# Nanobody substitutions at a molybdopterin adenylyltransferase interface

The target was the probable molybdopterin adenylyltransferase from Methanocaldococcus jannaschii.

Target sequence: MHKRIKNIKYAVVTVSDSRYNDLIKGKEVDDKSGKLLKKELNAKVYTIIPDNKNMIKGIVEHIVEFFDVDCIVFTGGTGIAERDVTVEALKEIIEKELDGFKIIFQKLSYEEVGFSAMLSRAMAGIYKGKIIYALPGSVNACRTALKIIKEETGHILGHLREG

Starting nanobody, numbered sequentially: QVQLVESGGGMVQPGGSLRLSCAASGFSFRGYDMSWVRRAPGKGPEWVSYINAFTGSTIYADSVKGRFTISRDNAKNTLYLQMNSLKPEDTALYYCARAIILDIRSPDYWGQGTQVTVSS

Predicted complex (target, then binder):
Amino acid sequence: MHKRIKNIKYAVVTVSDSRYNDLIKGKEVDDKSGKLLKKELNAKVYTIIPDNKNMIKGIVEHIVEFFDVDCIVFTGGTGIAERDVTVEALKEIIEKELDGFKIIFQKLSYEEVGFSAMLSRAMAGIYKGKIIYALPGSVNACRTALKIIKEETGHILGHLREG
Amino acid sequence: QVQLVESGGGMVQPGGSLRLSCAASGFSFRGYDMSWVRRAPGKGPEWVSYINAFTGSTIYADSVKGRFTISRDNAKNTLYLQMNSLKPEDTALYYCARAIILDIRSPDYWGQGTQVTVSS
């Protein structure tokens, strides 16, 4: 009988050069996917950073050091373009990858968009007792991932803390 | 307990300069975004400037761009606002404010403020 952790504390990080540039220029930022995740996960930590490997790795360390969160959810930068570096950055720090998340996400995504699902590079992994998810930047992809995240994050955290 | 204590206000002639300071205690200053907010006589709060804790990026209200500079010293747990080319309309009570969330206009703690008066 596995313990499920309740009242999970989330951080949300949007990775987007364009939204980051709008933010620093003082413009209204239209971050539909990040705000969806923030709302649905009741995230107390939410930020936008550029598509930069050092900043992606650095924001993980910043959040772990300064904020009491169980899970960090990234949206954006998971495609195949040269500047899509979220997955590559996180693989440099992830201690264990949760391959099952990718498989389940791709199965659900295939049912929604067909063969285009192969372009997704969504992932999840473990870092310093925290769960890190990396999601595509679209609202629909975030909704699909939320089905998995809301259902299983507490169960995964329960396993992490047993041993 | 979170404490934010502003200082450095005063009276200055138009065109003058002031440097405001905000001493922070009771929390891990280095981890938090910070803002300056001001309140002119008879008016509501007006956001002035913001600095991001992680990226160091700064944002300014249009009314102060090019004249004001926000900065921070994490070793001293202190936030600064350098105000140059001051105008009578900059007269206000200036508050140091802490933010947890990227919404730069929704701080969670405020200081008591320091008065800036720009007059001939």
């Amino acid at each position: 009988m596995h313990k499920r952790i309740k009242n999970i504390k989330y951080a949300v990080v949007t990775v987007s050069d364009s939204r980051y540039n709008d933010l620093i220029k003082g413009k209204e930022v239209d971050d539909k996917s990040g705000k969806l995740l923030k709302k649905e996960l009741n995230a107390k930590v939410y930020t936008i950073i550029p598509d930069n490997k050092n900043m992606i790795k650095g924001i993980v360390e910043h959040i772990v050091e300064f904020f009491d969160v169980d899970c960090i959810v990234f949206t954006g930068g998971t495609g195949i373009a040269e500047r899509d570096v979220t997955v590559e950055a996180l693989k440099e720090i992830i201690e264990k990858e949760l391959d099952g998340f990718k498989i389940i996400f791709q199965k659900l995504s295939y049912e929604e968009v067909g063969f285009s699902a192969m372009l997704s590079r969504a992932m999840a992994g473990i870092y310093k007792g925290k769960i890190i998810y990396a999601l595509p930047g679209s609202v629909n992809a975030c909704r699909t991932a939320l089905k998995i995240i809301k259902e299983e994050t507490g169960h995964i955290l329960g396993h992490l803390r047993e041993g | 307990q979170v404490q934010l204590v502003e200082s450095g206000g005063g009276m200055v002639q138009p065109g003058g300069s002031l440097r405001l300071s905000c001493a922070a205690s009771g929390f891990s200053f280095r981890g938090y975004d910070m803002s300056w907010v001001r309140r002119a006589p008879g008016k509501g709060p007006e956001w002035v400037s913001y600095i991001n804790a992680f990226t160091g990026s700064t944002i300014y209200a249009d009314s102060v761009k090019g004249r004001f500079t926000i900065s921070r010293d994490n070793a001293k747990n202190t936030l600064y606002l350098q105000m140059n080319s001051l105008k009578p309309e900059d007269t206000a009570l200036y508050y140091c404010a802490r933010a947890i969330i990227l919404d730069i206009r929704s701080p969670d703690y405020w200081g008591q403020g320091t008065q800036v008066t720009v007059s001939s």

Every complex here was modeled, so the structures and binding outcomes are predictions rather than measurements.

## The CDR loops against the target's helices and strand

The first mutant, S28T with N52F, was set against the starting design, and its predicted binding was superior. In CDR1, T28 lay against target F66 just as serine had. In CDR2, N52 had only grazed target T47, whereas F52 packed against target L23. That new hydrophobic contact seemed the likelier cause, although neither substitution was tested alone. The pair became the current lead.

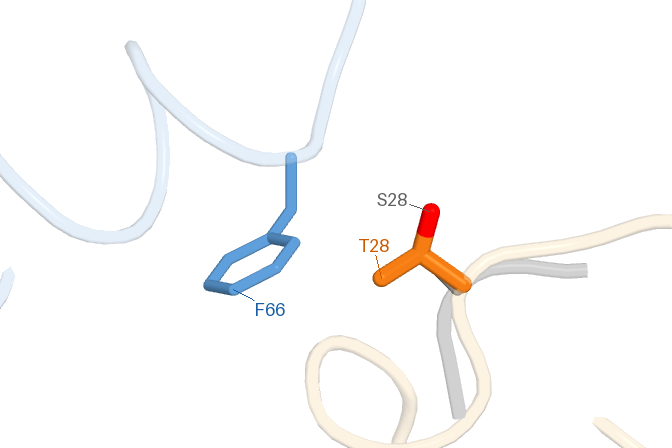
S28T beside target F66, with the old side chain gray, the new one orange and target residues blue. Here and below, any dashes link polar atoms that lie close in one sampled model; a bond that most other predictions lack is treated as absent in the text.

Next to the current lead, the I101L mutant was predicted to bind better. Isoleucine at this CDR3 position had rested on target K38 and Y46, while leucine reached target V45, T47 and F67. Leucine branches farther from the backbone, a shape that probably suited this largely nonpolar patch. The substitution was kept.

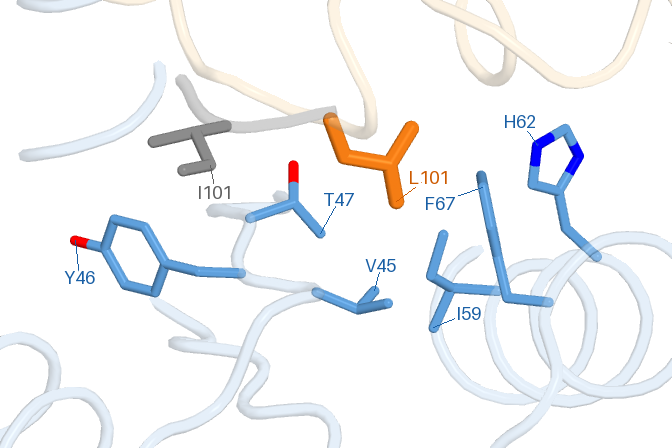
I101L among target V45, Y46, T47 and F67, with the old binder overlaid on the new pose.

According to the model, F54Q decreased binding. The CDR2 phenylalanine had nestled among target I49, M55, G58, I59 and H62. Glutamine still touched target I59 and hydrogen-bonded to the backbone of target M55, but binder T55 also lost hold of target Y20. A hydrogen bond was apparently poor compensation for a well-packed ring, and F54 stayed.

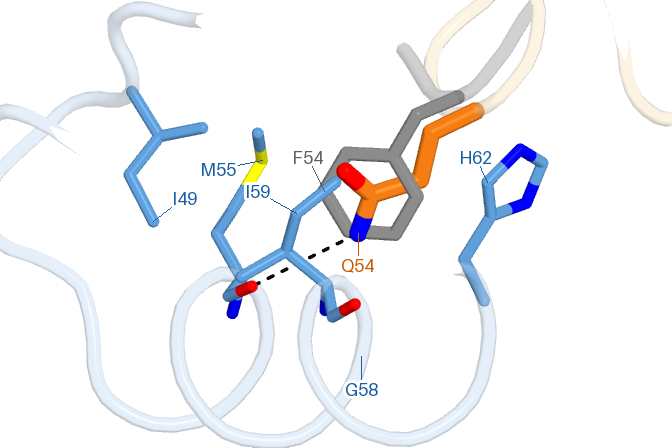
F54Q among target I49, M55, G58, I59 and H62.

F54G together with L102S was highly unfavorable for predicted binding and was discarded. It removed both the ring and a CDR3 leucine that had contacted target L23, Y46, T47 and I48. The model could not place this mutant reliably, so lost hydrophobic packing was only an inference.

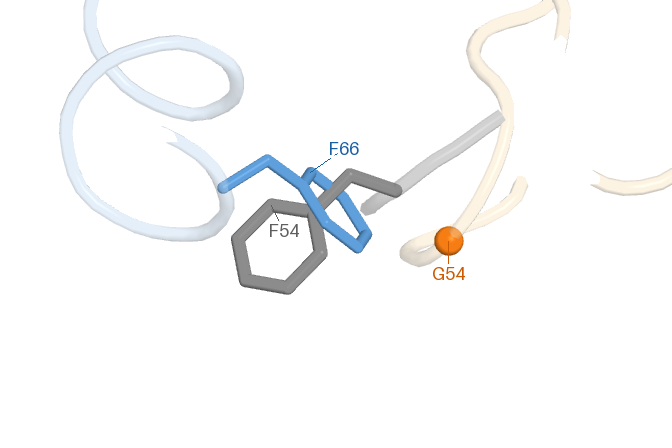
F54G and target F66, with the old binder overlaid on the new pose.

Carrying S57V in CDR2, the binder probably bound worse than the current lead in the model. Serine had hydrogen-bonded to target Y20, whereas valine leaned on target I24, and binder T55 lost its Y20 contacts too. New contacts through binder T55 and I100 may not have covered the loss. Serine was retained.

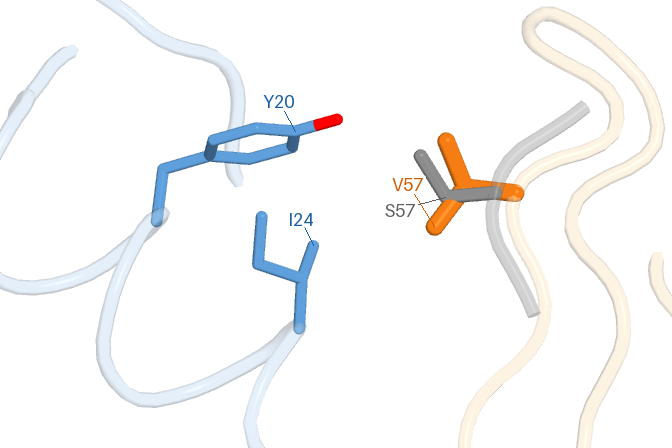
S57V near target Y20 and I24.

When G31A with F54G was compared with the current lead, its predicted binding was far inferior, and no dependable pose emerged. In CDR1, the G31 backbone had hydrogen-bonded to target H62, which binder F54 also touched. An added methyl might have crowded that spot, but losing the ring could have been enough. Neither substitution was kept.

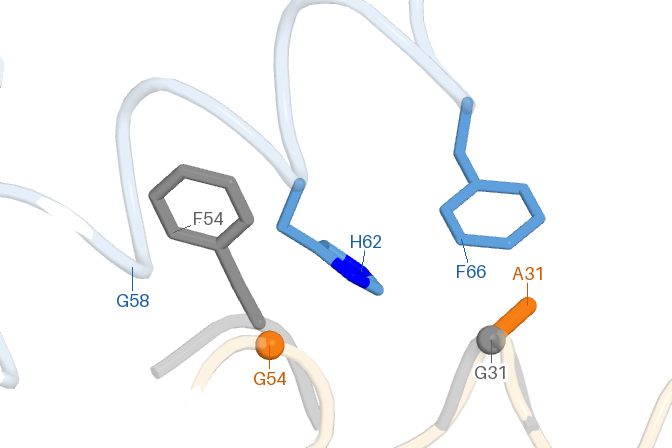
G31A and F54G with target G58, H62 and F66, the old binder overlaid on the new pose.

## Polar and charged contacts

Relative to the current lead, the A53S mutant was expected to bind about equally well. The CDR2 alanine had only brushed target H62, and serine hydrogen-bonded to it. CDR3 gained contacts too, including a salt bridge from binder D103 to target K35. The contacts did not explain the lack of benefit, and A53 stayed.

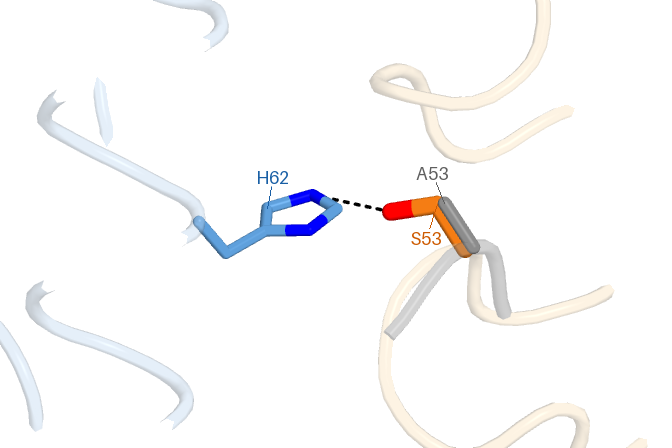
A53S beside target H62.

In the model, I59W in the binder's CDR2 left binding essentially unaffected. Tryptophan traded contact with target I24 for K25 and G26, while binder D103 paired with target K38. The larger side chain seemed to relocate the packing without improving it, and it was not adopted.

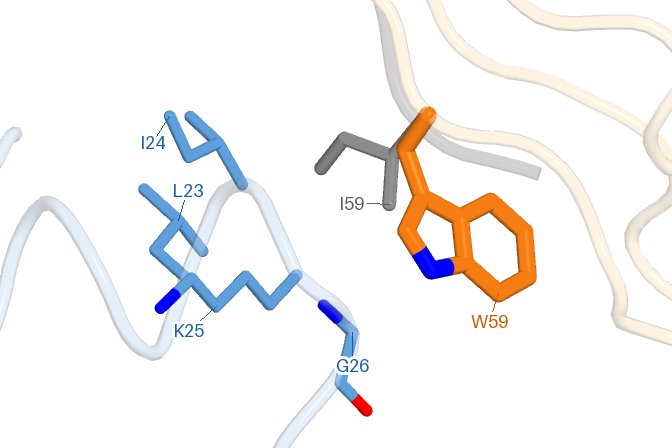
I59W alongside target L23, I24, K25 and G26.

R30N was unfavorable for predicted binding. Both side chains lay against target F66, but the shorter, neutral asparagine could not reproduce arginine's salt bridge to target E65. This suggested that the charge pair mattered to CDR1, and R30 remained.

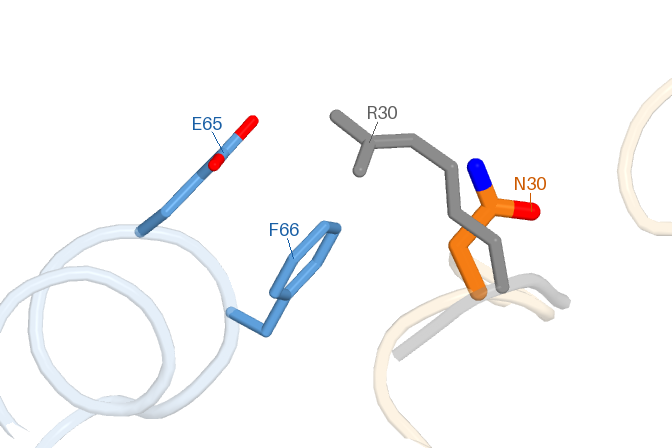
R30N near target E65 and F66.

With L102A and D103E in CDR3, the binder was predicted to bind better than the current lead. Alanine still touched target L23 and T47 but gave up Y46 and I48. D103 had lacked a steady partner, whereas the longer glutamate formed a salt bridge with target K38. Elsewhere, binder F52 reached target I24 and binder R105 hydrogen-bonded to the backbone of target G26, while binder T55 and S57 let go of target Y20. Extra reach at 103, less bulk at 102 or both could have helped. Both were carried forward.

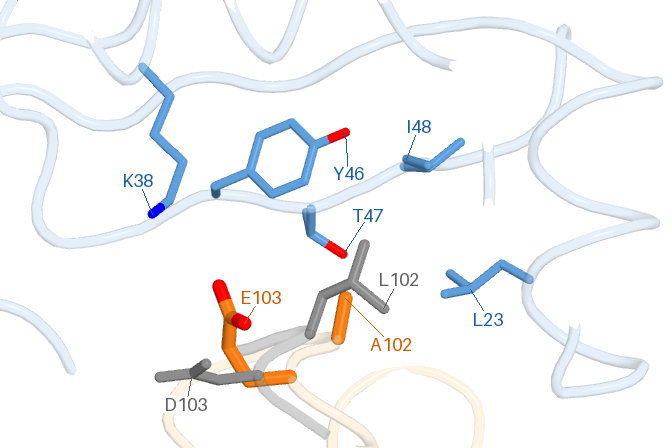
L102A and D103E with target L23, K38, Y46, T47 and I48.

## Around target H62

Set against the updated lead, F54G alone showed far inferior predicted binding, with no reliable placement on the target. Glycine left no side chain to cover target I49 and the helix face from M55 to H62. This loss could by itself have accounted for both earlier double mutants containing F54G. The lead was unchanged.

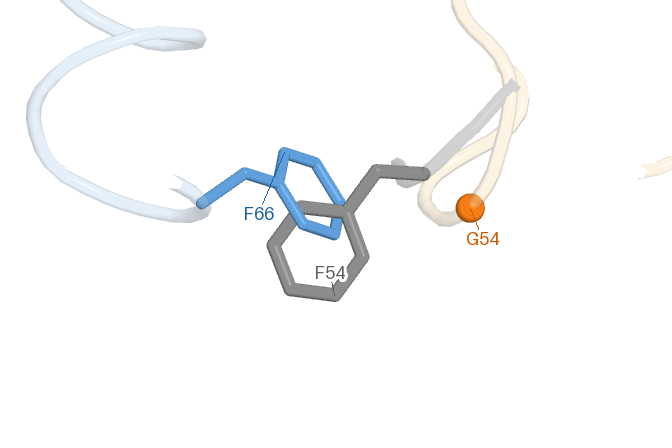
F54G and target F66, with the old binder superimposed on the new pose.

Next to the current lead, the mutant combining F54S and I59Q was predicted to bind far worse. Polar side chains replaced both the ring and the isoleucine that had rested on target I24, and the pose became uncertain. Earlier results pointed to position 54, leaving the effect of I59Q unknown. Both were dropped.

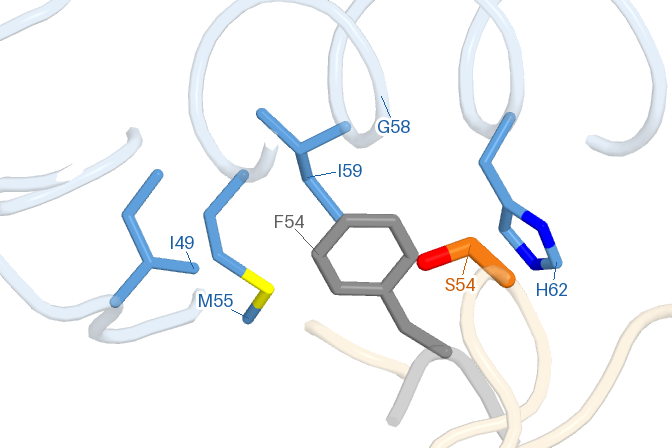
F54S with target I49, M55, G58, I59 and H62.

According to the model, G31F with T55Y sharply decreased binding, again without a trustworthy pose. Binder G31 had held its backbone close to target H62, and binder T55 had only skimmed target Y20 and M55. Either new ring might have been too bulky, and neither was kept.

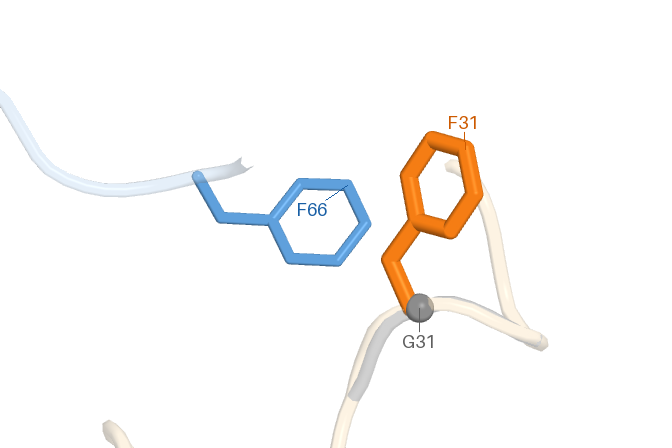
G31F and target F66, with the old binder superimposed on the new pose.

## The patches around target F67 and Y20

The reversion L101I was strongly unfavorable for predicted binding. Leucine had by now settled against target T47, H62 and F67, and isoleucine went back to target K38 and Y46. Binder F52, I100 and A102 each lost a hydrophobic contact, which restored hydrogen bonds to target Y20 and Y46 apparently could not offset. Leucine stayed.

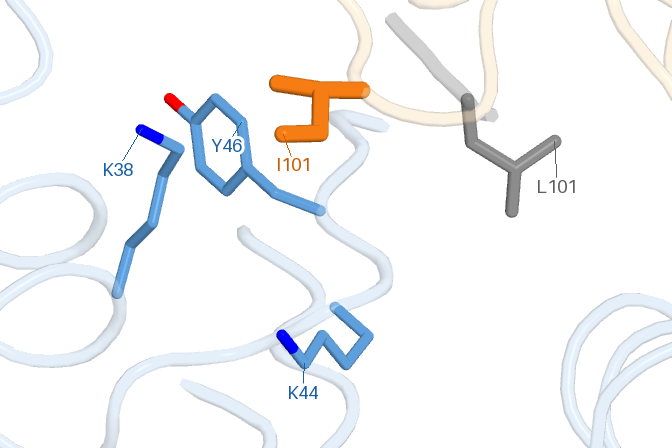
L101I near target K38, K44 and Y46, with the old binder overlaid on the new pose.

Carrying T55I, the binder was expected to bind slightly better than the current lead. Where threonine had made only glancing contact with target Y20 and M55, isoleucine packed against target Y20 and I24. The threonine had already lost its hydrogen bond to Y20, so giving up its hydroxyl probably cost little. This mutant became the current lead.

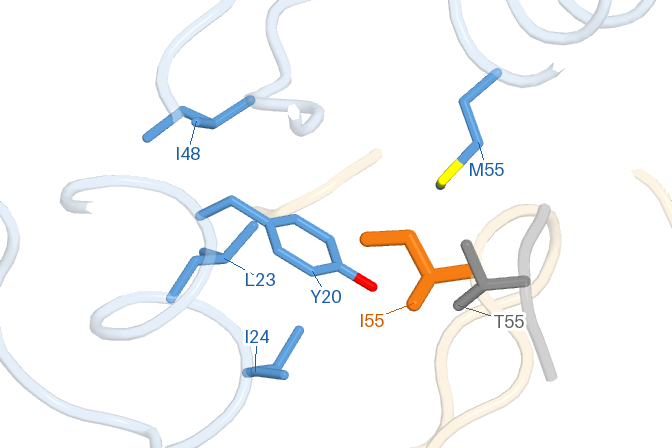
T55I among target Y20, L23, I24, I48 and M55.

L101I was then set against this new lead, and its predicted binding was again far inferior. The side chain once more left target T47, H62 and F67 for K38 and Y46. Binder I100 and A102 gained backbone hydrogen bonds to target Y46, but binder I55, I59 and I100 lost their respective contacts with target I24, K25 and V45. Branching at 101 seemed to influence how both CDR2 and CDR3 sat, and leucine was retained.

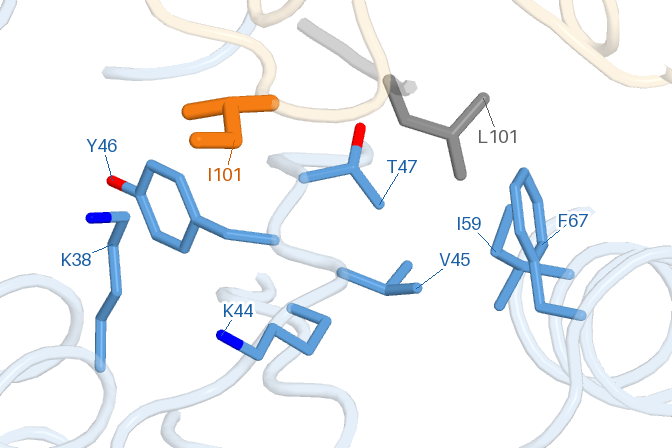
L101I with target K38, V45, Y46, T47 and F67.

Compared with the current lead, the Y32E mutant bound far worse in the model. The CDR1 glutamate still touched target F67, as tyrosine had, but binder F52, I100 and L101 lost contact with target I24, F67 and H62, respectively. A charged group was probably a poor neighbor for the target's phenyl ring and unsettled the surrounding packing. Y32 stayed.

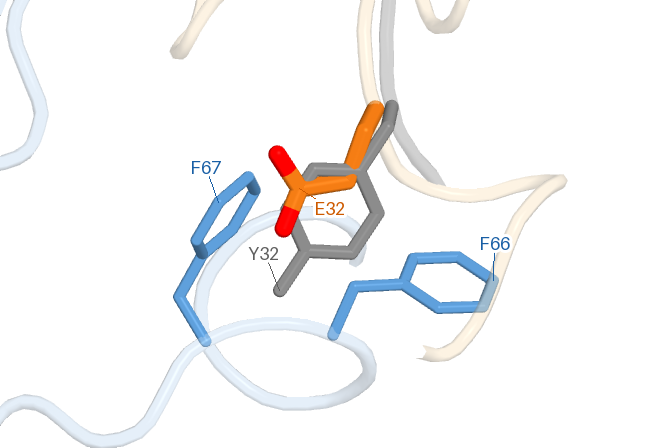
Y32E beside target F66 and F67.

The model indicated that T58F with L101W greatly decreased binding. In CDR2, T58 had scarcely reached target I24, and phenylalanine found no lasting partner. W101 lay on target K38, away from leucine's site at target T47, H62 and F67. The surrounding shifts resembled those with L101I, suggesting that tryptophan did not fit, although T58F may have contributed. The pair was discarded.

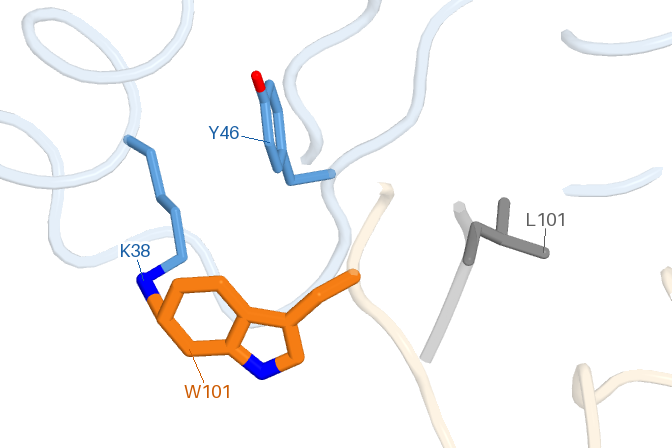
L101W near target K38 and Y46, with the old binder overlaid on the new pose.

## The interface as a whole

The best design carried S28T, N52F, T55I, I101L, L102A and D103E. It was predicted to bind far better than the start, with a confidently modeled interface.

Final sequence: QVQLVESGGGMVQPGGSLRLSCAASGFTFRGYDMSWVRRAPGKGPEWVSYIFAFIGSTIYADSVKGRFTISRDNAKNTLYLQMNSLKPEDTALYYCARAILAEIRSPDYWGQGTQVTVSS

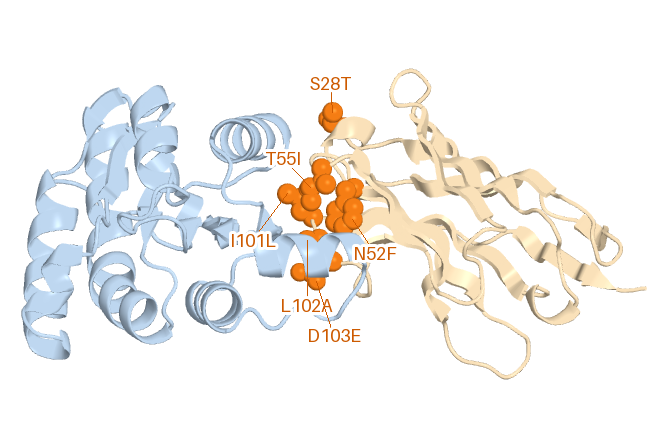
The final complex, with the target pale blue, the binder pale orange and side chains that differ from the start as orange spheres.

The predictions favored a hydrophobic center built from binder F54 on the target helix spanning M55 to H62, binder L101 against target T47, H62 and F67, and binder Y32 beside target F67. Next to it, nonpolar binder residues F52, I55 and I59 covered the target helix bearing Y20, L23 and I24. The favored design also matched charges, pairing binder R30, E103 and R105 with target E65, K38 and E28. Of those three, only R30 was tested alone, and T28, F52 and the small A102 were supported only as members of pairs.

The substitutions to avoid, by these predictions, were small or polar residues at binder position 54, isoleucine and probably tryptophan at 101, glutamate at 32, and loss of the positive charge at 30. Keeping G31 and S57 looked prudent, on weaker evidence. Extra hydrogen bonds did not rescue predicted binding once the central hydrophobic fit was lost.